The target was the competence protein CoiA nuclease-like domain-containing protein.

Target sequence: MLTANTDLGDRIVAKEAVKKGVRYFCPECHSEVILKQGKVLTAHFAHKPPVSCYYGSGESEQHRRAKEEISKALQFWEDTEYVEIEKSFGDVRADIYAVIRNVKVAIEIQKSTLTPEIIVKRTEAYTKKGIYILWIALADERINKYSYIPKWWEKWLHAAYFGRLYYWEHLDYVIPVSFGDVQTYVEETSWGGGYMKTLKRYKRPIQHSPVSIVESFIPAFGKAWSYGSFQIPNRLIFTQRKEIK

Starting nanobody, numbered sequentially along the chain: QVQLVESGGGSVQAGGSLRLSCAASGKTRRIKTMGWFRQAPGKEREGVAALLTRSGYTYYADSVKGRFTVSLDNAKNTVYLQMNSLKPEDTALYYCAAANYVIIFPLTRREYDYWGQGTQVTVSA

Folding the sequences together gives this model.
């Protein structure tokens, strides 16, 4: 977490917090948190083990850097009217909240503790508030391979964002990724010749040019539908503008 | 560059009012955040109120909520701080500050690039 509360209820950023004589608390679970201000890692607050709080768990250093870099980059865009990190709306807390060209945008960065129940519930909560959500995946070496087996949340994001998911690159830039089929030749049939078979579990990650969240993204609405075992809710999403043909 | 000049300071009795002004000059078109800070003798400079110029969203320190109002006159490139129900603890040197970007925590002094020289406010018991 980049922010926490003092025992007086004041909100403080880890970069500007002091270690001496001050106790810090999680704004979600209200447990005491430890200020970490090292030279290597982004300054942050950490829960004491054991951690049961979703807000305080599953945050990697890459997650903290993405949150810090995206929020800093958003501050400088002409089209950005408002930015807040770790903003509470009561039942949800956005990693970043922004107003871009009069559009209310919540940015949620993938965490290791993300579940199908959490992604659907949070997406619905933002939608009910008139807030457009952008789910961002963190960089993964697997997208640089010829093929990979997507994780459940990568498949969910691809389905929810009209056939593309967005991996964080740097600042407010994301790499859009779509899926190609992976096929293999099967020769073992008695009727001769063989045939091409699609390996359904594998996808070919097709990387597109990096794009700015501010410059290239627009509000959209997606209707609810099912995709395999996934349920995709009715959703307000902030997604890459389609090309006009 | 941006230059900031504060005015409207002075002495007033407790319960009184003052209006501070901060006139911005130079390359003011890109200013996106303006703030008011204060520093009492022997204390650190603290955020009082701030305004985002594009959205009009405002921020107040808890100690001044309901008593102080920040506002912007775009035509004059001037931000105001209306201070009502003044208390002796409001006695300080008041500074105007600005930045060419949206500040996430605009009551935090370290985010601002441009500063005025300050105007003194003194509140008598």
């Amino acid at each position: 977490m980049l922010t926490a509360n003092t025992d007086l209820g004041d909100r403080i950023v880890a970069k500007e917090a002091v270690k001496k004589g001050v106790r810090y608390f999680c704004p979600e679970c209200h447990s005491e948190v430890i200020l970490k201000q090292g030279k290597v890692l982004t300054a942050h607050f950490a829960h004491k083990p054991p951690v049961s709080c979703y807000y305080g768990s599953g945050e990697s250093e890459q997650h903290r850097r993405a949150k810090e870099e995206i929020s800093k980059a958003l501050q400088f865009w002409e089209d950005t009217e408002y930015v807040e990190i770790e903003k509470s709306f009561g039942d949800v807390r956005a990693d970043i909240y922004a107003v871009i060209r009069n559009v209310k945008v919540a940015i949620e960065i993938q965490k290791s503790t993300l579940t199908p129940e959490i992604i659907v519930k949070r997406t619905e909560a933002y939608t009910k508030k008139g807030i457009y959500i952008l789910w961002i995946a963190l960089a993964d070496e697997r997208i640089n391979k010829y093929s990979y087996i997507p994780k459940w949340w990568e498949k969910w994001l691809h389905a929810a964002y009209f056939g593309r998911l967005y991996y964080w690159e740097h600042l407010d830039y994301v790499i859009p990724v779509s899926f190609g089929d992976v096929q293999t030749y099967v020769e073992e049939t008695s009727w001769g010749g063989g045939y091409m078979k699609t390996l359904k579990r594998y996808k070919r990650p097709i990387q597109h040019s990096p794009v700015s969240i501010v410059e290239s993204f627009i509000p959209a609405f997606g209707k609810a539908w099912s995709y395999g075992s996934f349920q995709i809710p009715n959703r307000l999403i902030f997604t890459q503008r389609k090309e006009i043909k | 560059q941006v230059q900031l000049v504060e005015s409207g300071g002075g002495s007033v009795q407790a319960g009184g009012s003052l209006r501070l002004s901060c006139a911005a000059s130079g390359k003011t078109r890109r200013i996106k955040t303006m703030g008011w800070f204060r520093q009492a003798p022997g204390k650190e400079r603290e955020g009082v109120a701030a305004l985002l110029t594009r959205s009009g969203y405002t921020y107040y320190a808890d100690s001044v909520k309901g008593r102080f109002t920040v506002s912007l006159d775009n035509a004059k490139n001037t931000v105001y701080l209306q201070m009502n129900s003044l208390k002796p603890e409001d006695t300080a040197l008041y500074y105007c500050a600005a930045a060419n970007y949206v500040i996430i925590f605009p009551l935090t002094r370290r985010e601002y690039d441009y500063w005025g020289q300050g105007t003194q406010v003194t509140v008598s018991a």

All complexes described here were modeled, and every binding outcome is a prediction rather than a measurement.

## Candidate 1: lysine in CDR1

The nanobody swap Lys32Met left predicted binding about the same. Lysine had hydrogen-bonded to the target backbone at Trp77 and Thr80, whereas methionine, with no side-chain donor, only grazed the target's Glu78 and Thr80. Those bonds apparently added little, and the starting design remained the current lead.

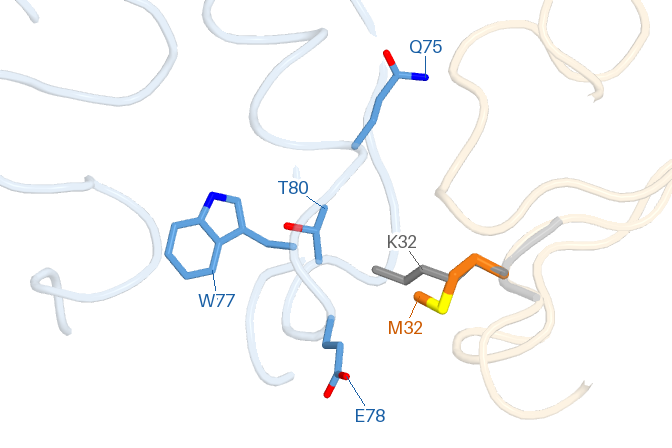
Lys32Met near target Trp77, Glu78 and Thr80, with the old side chain gray, the new one orange and target residues blue. Dashes in these pictures mark polar contacts in a single prediction; only those that persist from model to model count as bonds in the text.

## Candidate 2: three CDR3 positions

With Ile104Thr + Phe105Asp + Glu111Leu, predicted binding was much weaker, and the swaps were dropped. Binder Ile104 had nestled among the target's Ser71, Gln75, Val83, Glu84 and Ile85, while Phe105 covered target Thr3, Arg11, Val13 and Ile85. The variant could not be placed reliably. Polar replacements plausibly suited this partly hydrophobic surface poorly, though no swap was isolated.

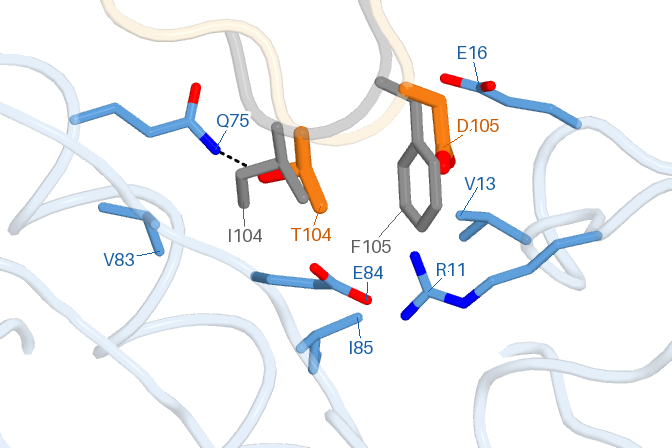
Ile104Thr and Phe105Asp with target Val13, Gln75, Val83 and Ile85.

## Candidate 3: acid length

Glu111Asp made no appreciable difference to predicted binding and was not kept. Binder Glu111 in CDR3 had sat near another negative charge, target Glu16. The shorter aspartate had no consistent partner, and binder Thr108 also lost touch with Glu16. Any relief from repulsion was evidently small or offset.

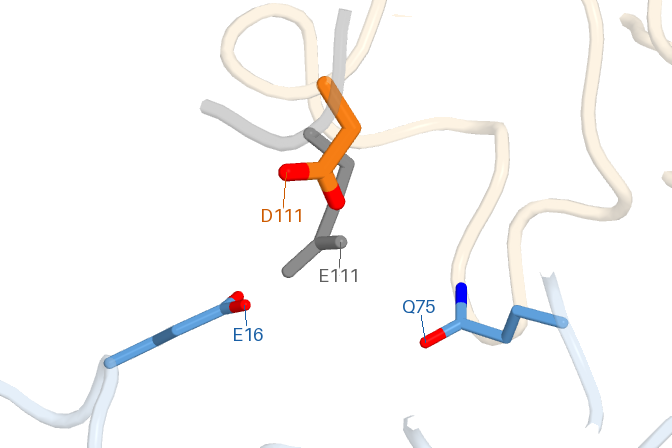
Glu111Asp with target Glu16 and Gln75.

## Candidate 4: CDR2 and CDR3 together

Leu52Arg + Tyr59Leu + Val102Asp gave far weaker predicted binding and was discarded. All three original residues had reached the target's Tyr82, Tyr59 only faintly, and Val102 also made backbone hydrogen bonds with target Gln75. No dependable pose emerged. Placing two charges where nonpolar groups had met an aromatic ring may have been costly.

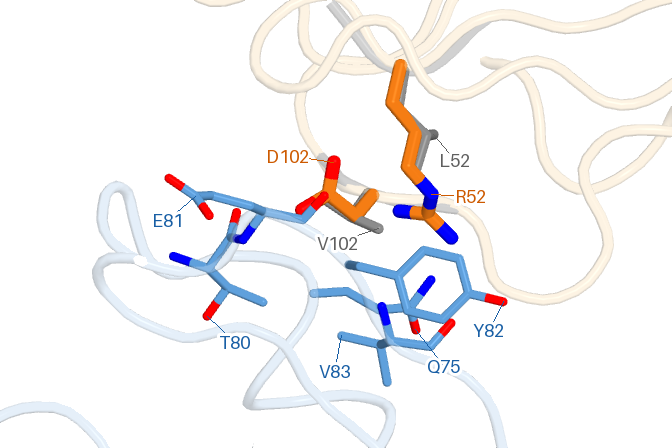
Val102Asp and Leu52Arg laid onto the earlier design's pose, near target Gln75, Tyr82 and Val83.

## Candidate 5: aspartate at 57

Predicted binding was weaker with Tyr57Asp, so the current lead stood. This CDR2 tyrosine had rested against target Tyr82, and the variant's placement was uncertain. A carboxylate is expensive to strip of water, which could make it a poor neighbor for that ring.

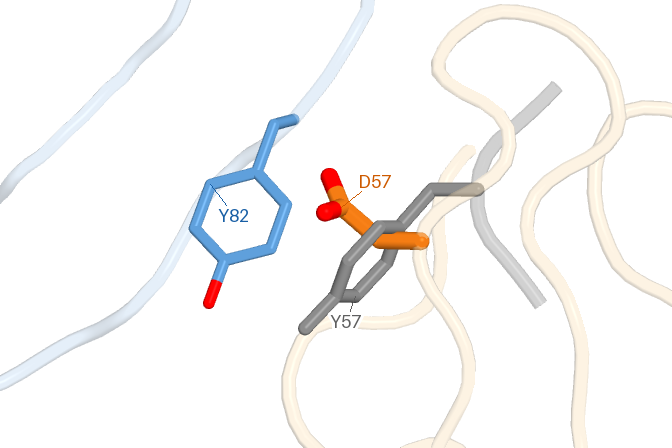
Tyr57Asp beside target Tyr82.

## Candidate 6: neutral polar side chains

Tyr57Asn + Thr108Ser + Arg110Gln left predicted binding essentially level and was not adopted. Asn57 preserved the contact with target Tyr82. In CDR3, Ser108 hydrogen-bonded to target Glu16, which threonine had simply touched, and Gln110 leaned on Glu16 more than arginine had. Binder Lys32 lost its bond to target Thr80. Asparagine resembles aspartate in size, suggesting that charge was the earlier problem at 57, although the accompanying swaps could have compensated.

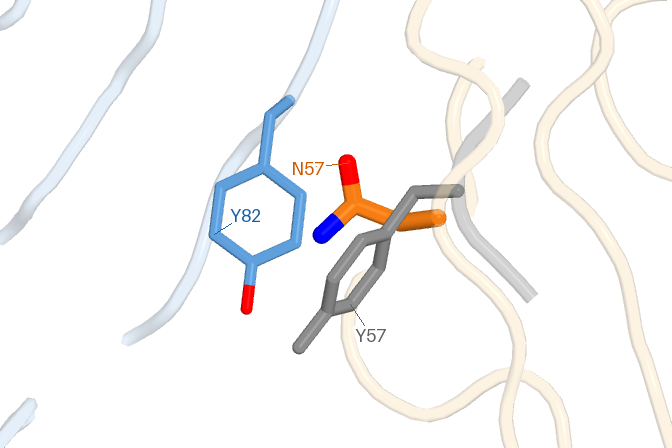
Tyr57Asn beside target Tyr82.

## Candidate 7: alanine at 102

Val102Ala made predicted binding much weaker and was set aside. Valine in CDR3 had contacted the target's Tyr82 and Val83 while its backbone bonded to target Gln75. The variant had no trustworthy pose. Alanine can make the same backbone bonds, so in this setting the missing methyl groups may have supported packing or loop shape.

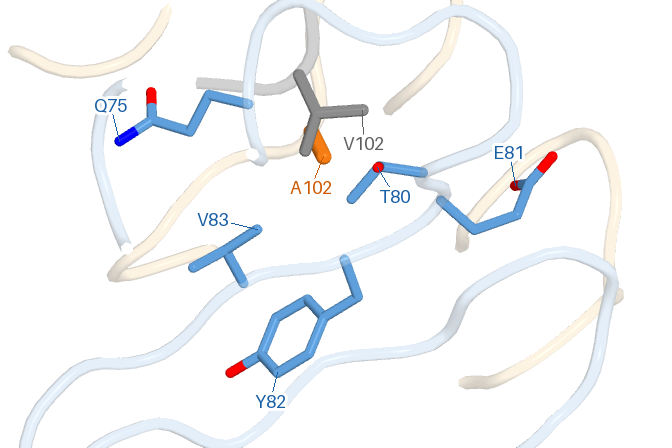
Val102Ala with target Gln75, Tyr82 and Val83.

## Candidate 8: positions 52, 59 and 101

For Leu52Glu + Tyr59Leu + Tyr101Ala, predicted binding was far weaker, and none was retained. The swaps put a charge where leucine had met target Tyr82, removed a ring that skimmed the same residue, and took away the CDR3 ring lying against target Phe76. With three changes and no reliable complex, the cause could not be assigned.

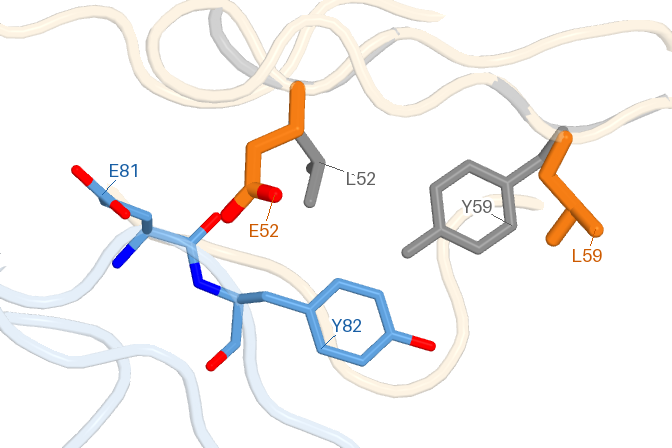
Leu52Glu and Tyr59Leu laid onto the earlier design's pose, near target Glu81 and Tyr82.

## Candidate 9: phenylalanine at 52

Leu52Phe produced stronger predicted binding and became the current lead. Like leucine, this CDR2 phenylalanine lay against target Tyr82, probably offering it a broader nonpolar face. Elsewhere, binder Lys32 gained contact with target Glu78, and binder Tyr57 touched and hydrogen-bonded to target Tyr97, while binder Thr108 left target Glu16. Part of the benefit may therefore have been indirect.

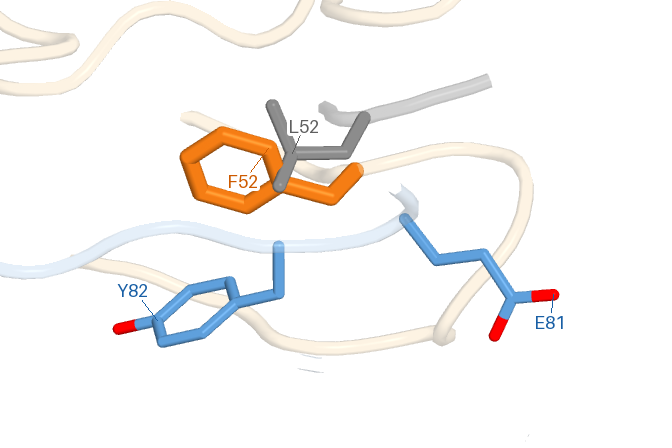
Leu52Phe with target Glu81 and Tyr82.

## Candidate 10: consecutive CDR3 residues

Ile103Thr + Ile104Leu + Phe105Glu resulted in much weaker predicted binding and was rejected. Binder Ile103 had only brushed target Gln75, but Ile104 and Phe105 had covered the surface around the target's Val13, Val83 and Ile85. The variant found no convincing position. Glutamate seemed ill suited to that surface, but any of the swaps could have contributed.

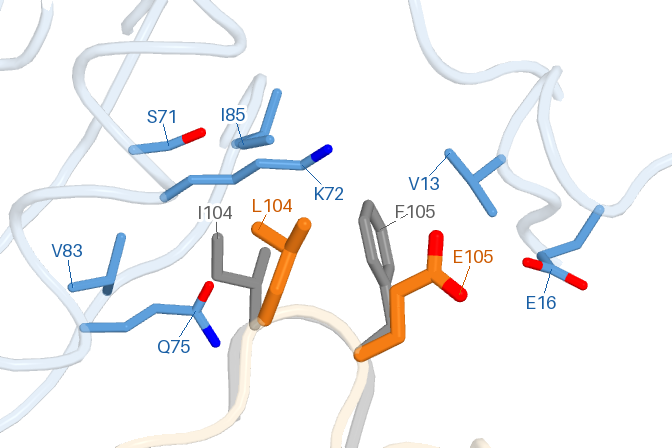
Ile104Leu and Phe105Glu laid onto the earlier design's pose, near target Val13, Gln75, Val83 and Ile85.

## Candidate 11: leucine at 104

Ile104Leu alone left predicted binding about unchanged, and the current lead stayed. Leucine kept isoleucine's contacts with the target's Ser71, Gln75 and Val83, trading target Ile85 for Lys72. The site appeared to accept either branching pattern in a hydrophobic side chain of this size.

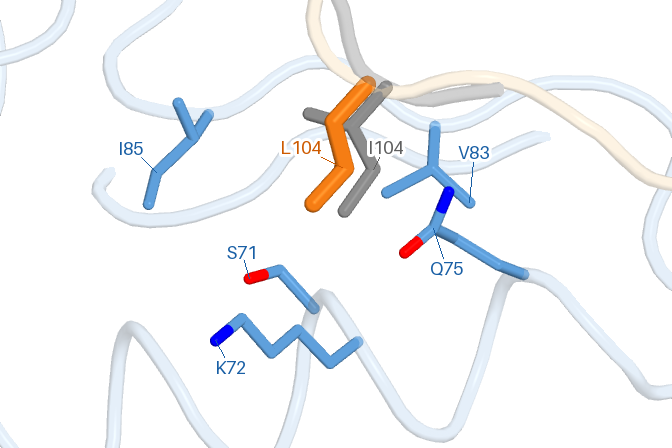
Ile104Leu among target Ser71, Lys72, Gln75, Val83 and Ile85.

## Candidate 12: threonine at 103

Predicted binding was far weaker with Ile103Thr, which was discarded. The isoleucine's marginal contact with target Gln75 did not explain this, and the variant gave no reliable pose. Ile103 perhaps helped organize CDR3 itself. This swap alone could thus have accounted for candidate 10's result.

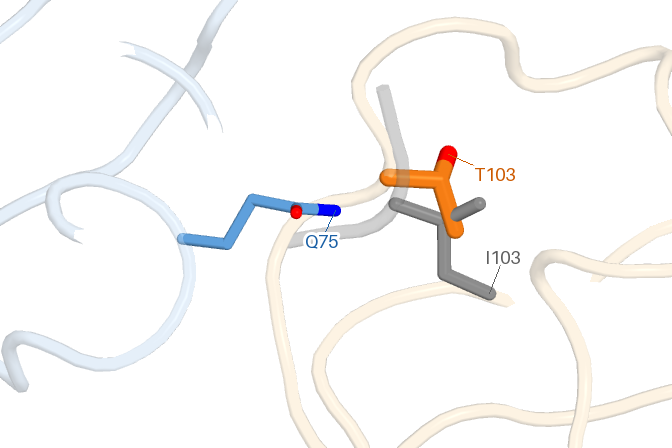
Ile103Thr near target Gln75.

## Candidate 13: positions 55, 102 and 104

Ser55Val + Val102Ala + Ile104Leu gave much stronger predicted binding, and all three entered the current lead. In CDR2, serine had contacted target Glu81 and hydrogen-bonded to its backbone, whereas valine settled against the target's Tyr82 and Val99. Ala102 touched fewer residues than valine but kept the Tyr82 contact and a backbone-to-backbone bond with target Gln75. Leu104 exchanged target Ile85 for Glu84 and added a backbone hydrogen bond to Gln75.

Binder Tyr59 now lay against target Tyr82 and hydrogen-bonded to it and to Glu84, while binder Phe105 lost target Thr3. The interface may have reseated in a way that accommodated alanine, which had hurt in the starting design. Ser55Val was never tested alone, so the gain belonged to the combination.

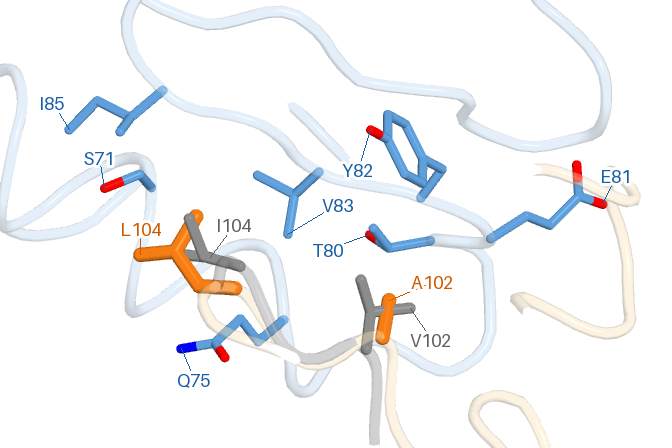
Ile104Leu and Val102Ala with target Ser71, Gln75, Tyr82 and Val83.

## Candidate 14: positions 104, 105 and 111

With Leu104Ile + Phe105Ser + Glu111Lys, predicted binding became much weaker, so the current lead was kept. Binder Leu104 had sat against the target's Gln75 and Val83, Phe105 against Val13 and Ile85, and Glu111 at the fringe of Gln75. The new complex was too uncertain to read. Isoleucine had served at 104 before, making loss of the phenyl ring a plausible cause, though the charge reversal was not excluded.

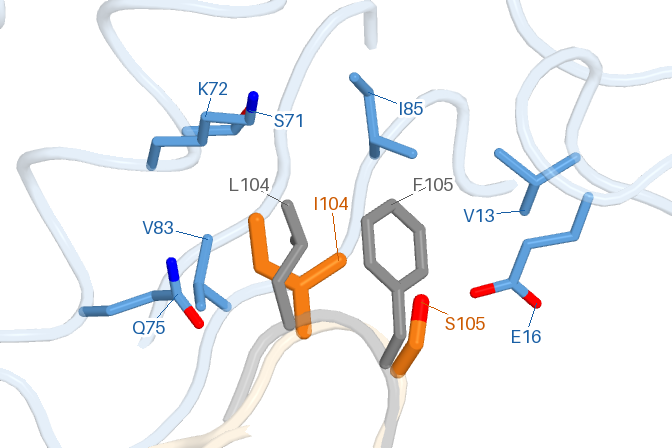
Leu104Ile and Phe105Ser laid onto the earlier design's pose, near target Val13, Gln75, Val83 and Ile85.

## Candidate 15: isoleucine at 57

Tyr57Ile made predicted binding stronger, and this candidate became the current lead. Tyrosine had touched the target's Tyr82 and Tyr97, hydrogen-bonding to the latter, while isoleucine retained only Tyr82. Those losses did not explain the gain, but a compact nonpolar group may have fitted better alongside binder Phe52 and Val55.

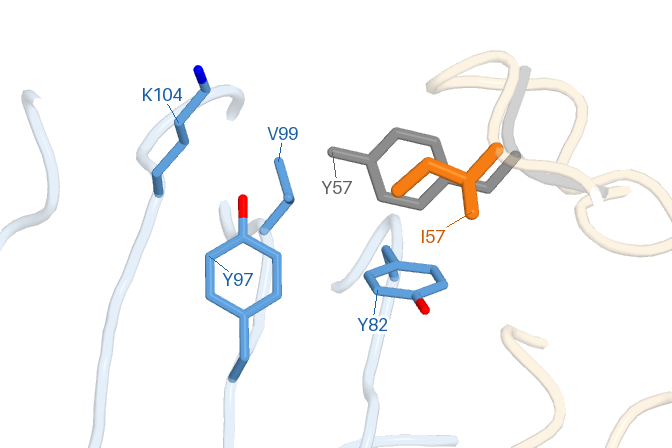
Tyr57Ile with target Tyr82, Tyr97 and Val99.

## Candidate 16: three CDR2 positions

Phe52Ala + Arg54Ser + Ile57Leu led to far weaker predicted binding and was not carried forward. Binder Phe52 and Ile57 had both met target Tyr82, while Arg54 formed a salt bridge with target Glu78 and lay along Glu81. No credible pose remained. Losing the ring and the charge pair together was a likely burden, but the individual effects were unresolved.

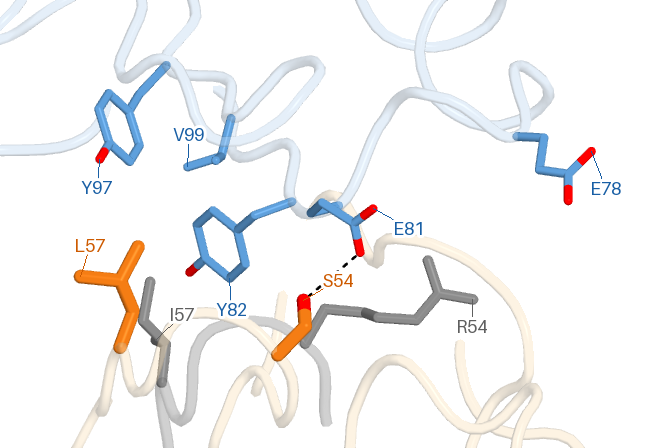
Ile57Leu and Arg54Ser with target Glu78, Glu81 and Tyr82.

## The resulting design

Candidate 15 was the best overall, carrying Leu52Phe + Ser55Val + Tyr57Ile + Val102Ala + Ile104Leu. Its interface was modeled with confidence, and its predicted binding was much stronger than the starting nanobody's.

Final sequence: QVQLVESGGGSVQAGGSLRLSCAASGKTRRIKTMGWFRQAPGKEREGVAALFTRVGITYYADSVKGRFTVSLDNAKNTVYLQMNSLKPEDTALYYCAAANYAILFPLTRREYDYWGQGTQVTVSA

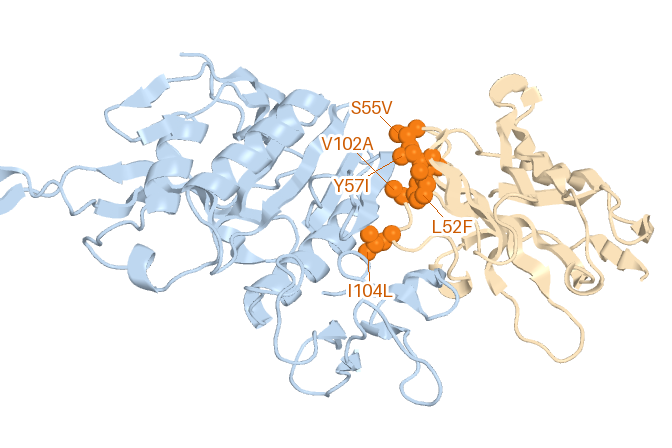
The whole final complex, with the target pale blue, the binder pale orange and side chains that differ from the start as orange spheres.

The predictions favored surrounding the target's Tyr82, on a strand, with nonpolar and aromatic side chains: binder Phe52, Val55 and Ile57, with Tyr59 adding hydrogen bonds. In CDR3, they favored backbone bonds from 102 and 104 to the target's helical Gln75, leucine or isoleucine at 104, and isoleucine at 103. The best design also kept binder Tyr101 against target Phe76, Phe105 against target Val13 and Ile85, and salt bridges from binder Arg54 and Arg110 to target Glu78 and Glu16, respectively, though none of these was tested alone.

The predictions argued against aspartate at 57 and threonine at 103 and, less directly, against charges at 52 or 102 and polar replacements at 105. Alanine at 102 was favored only in combination, alongside Phe52, Val55 and Leu104.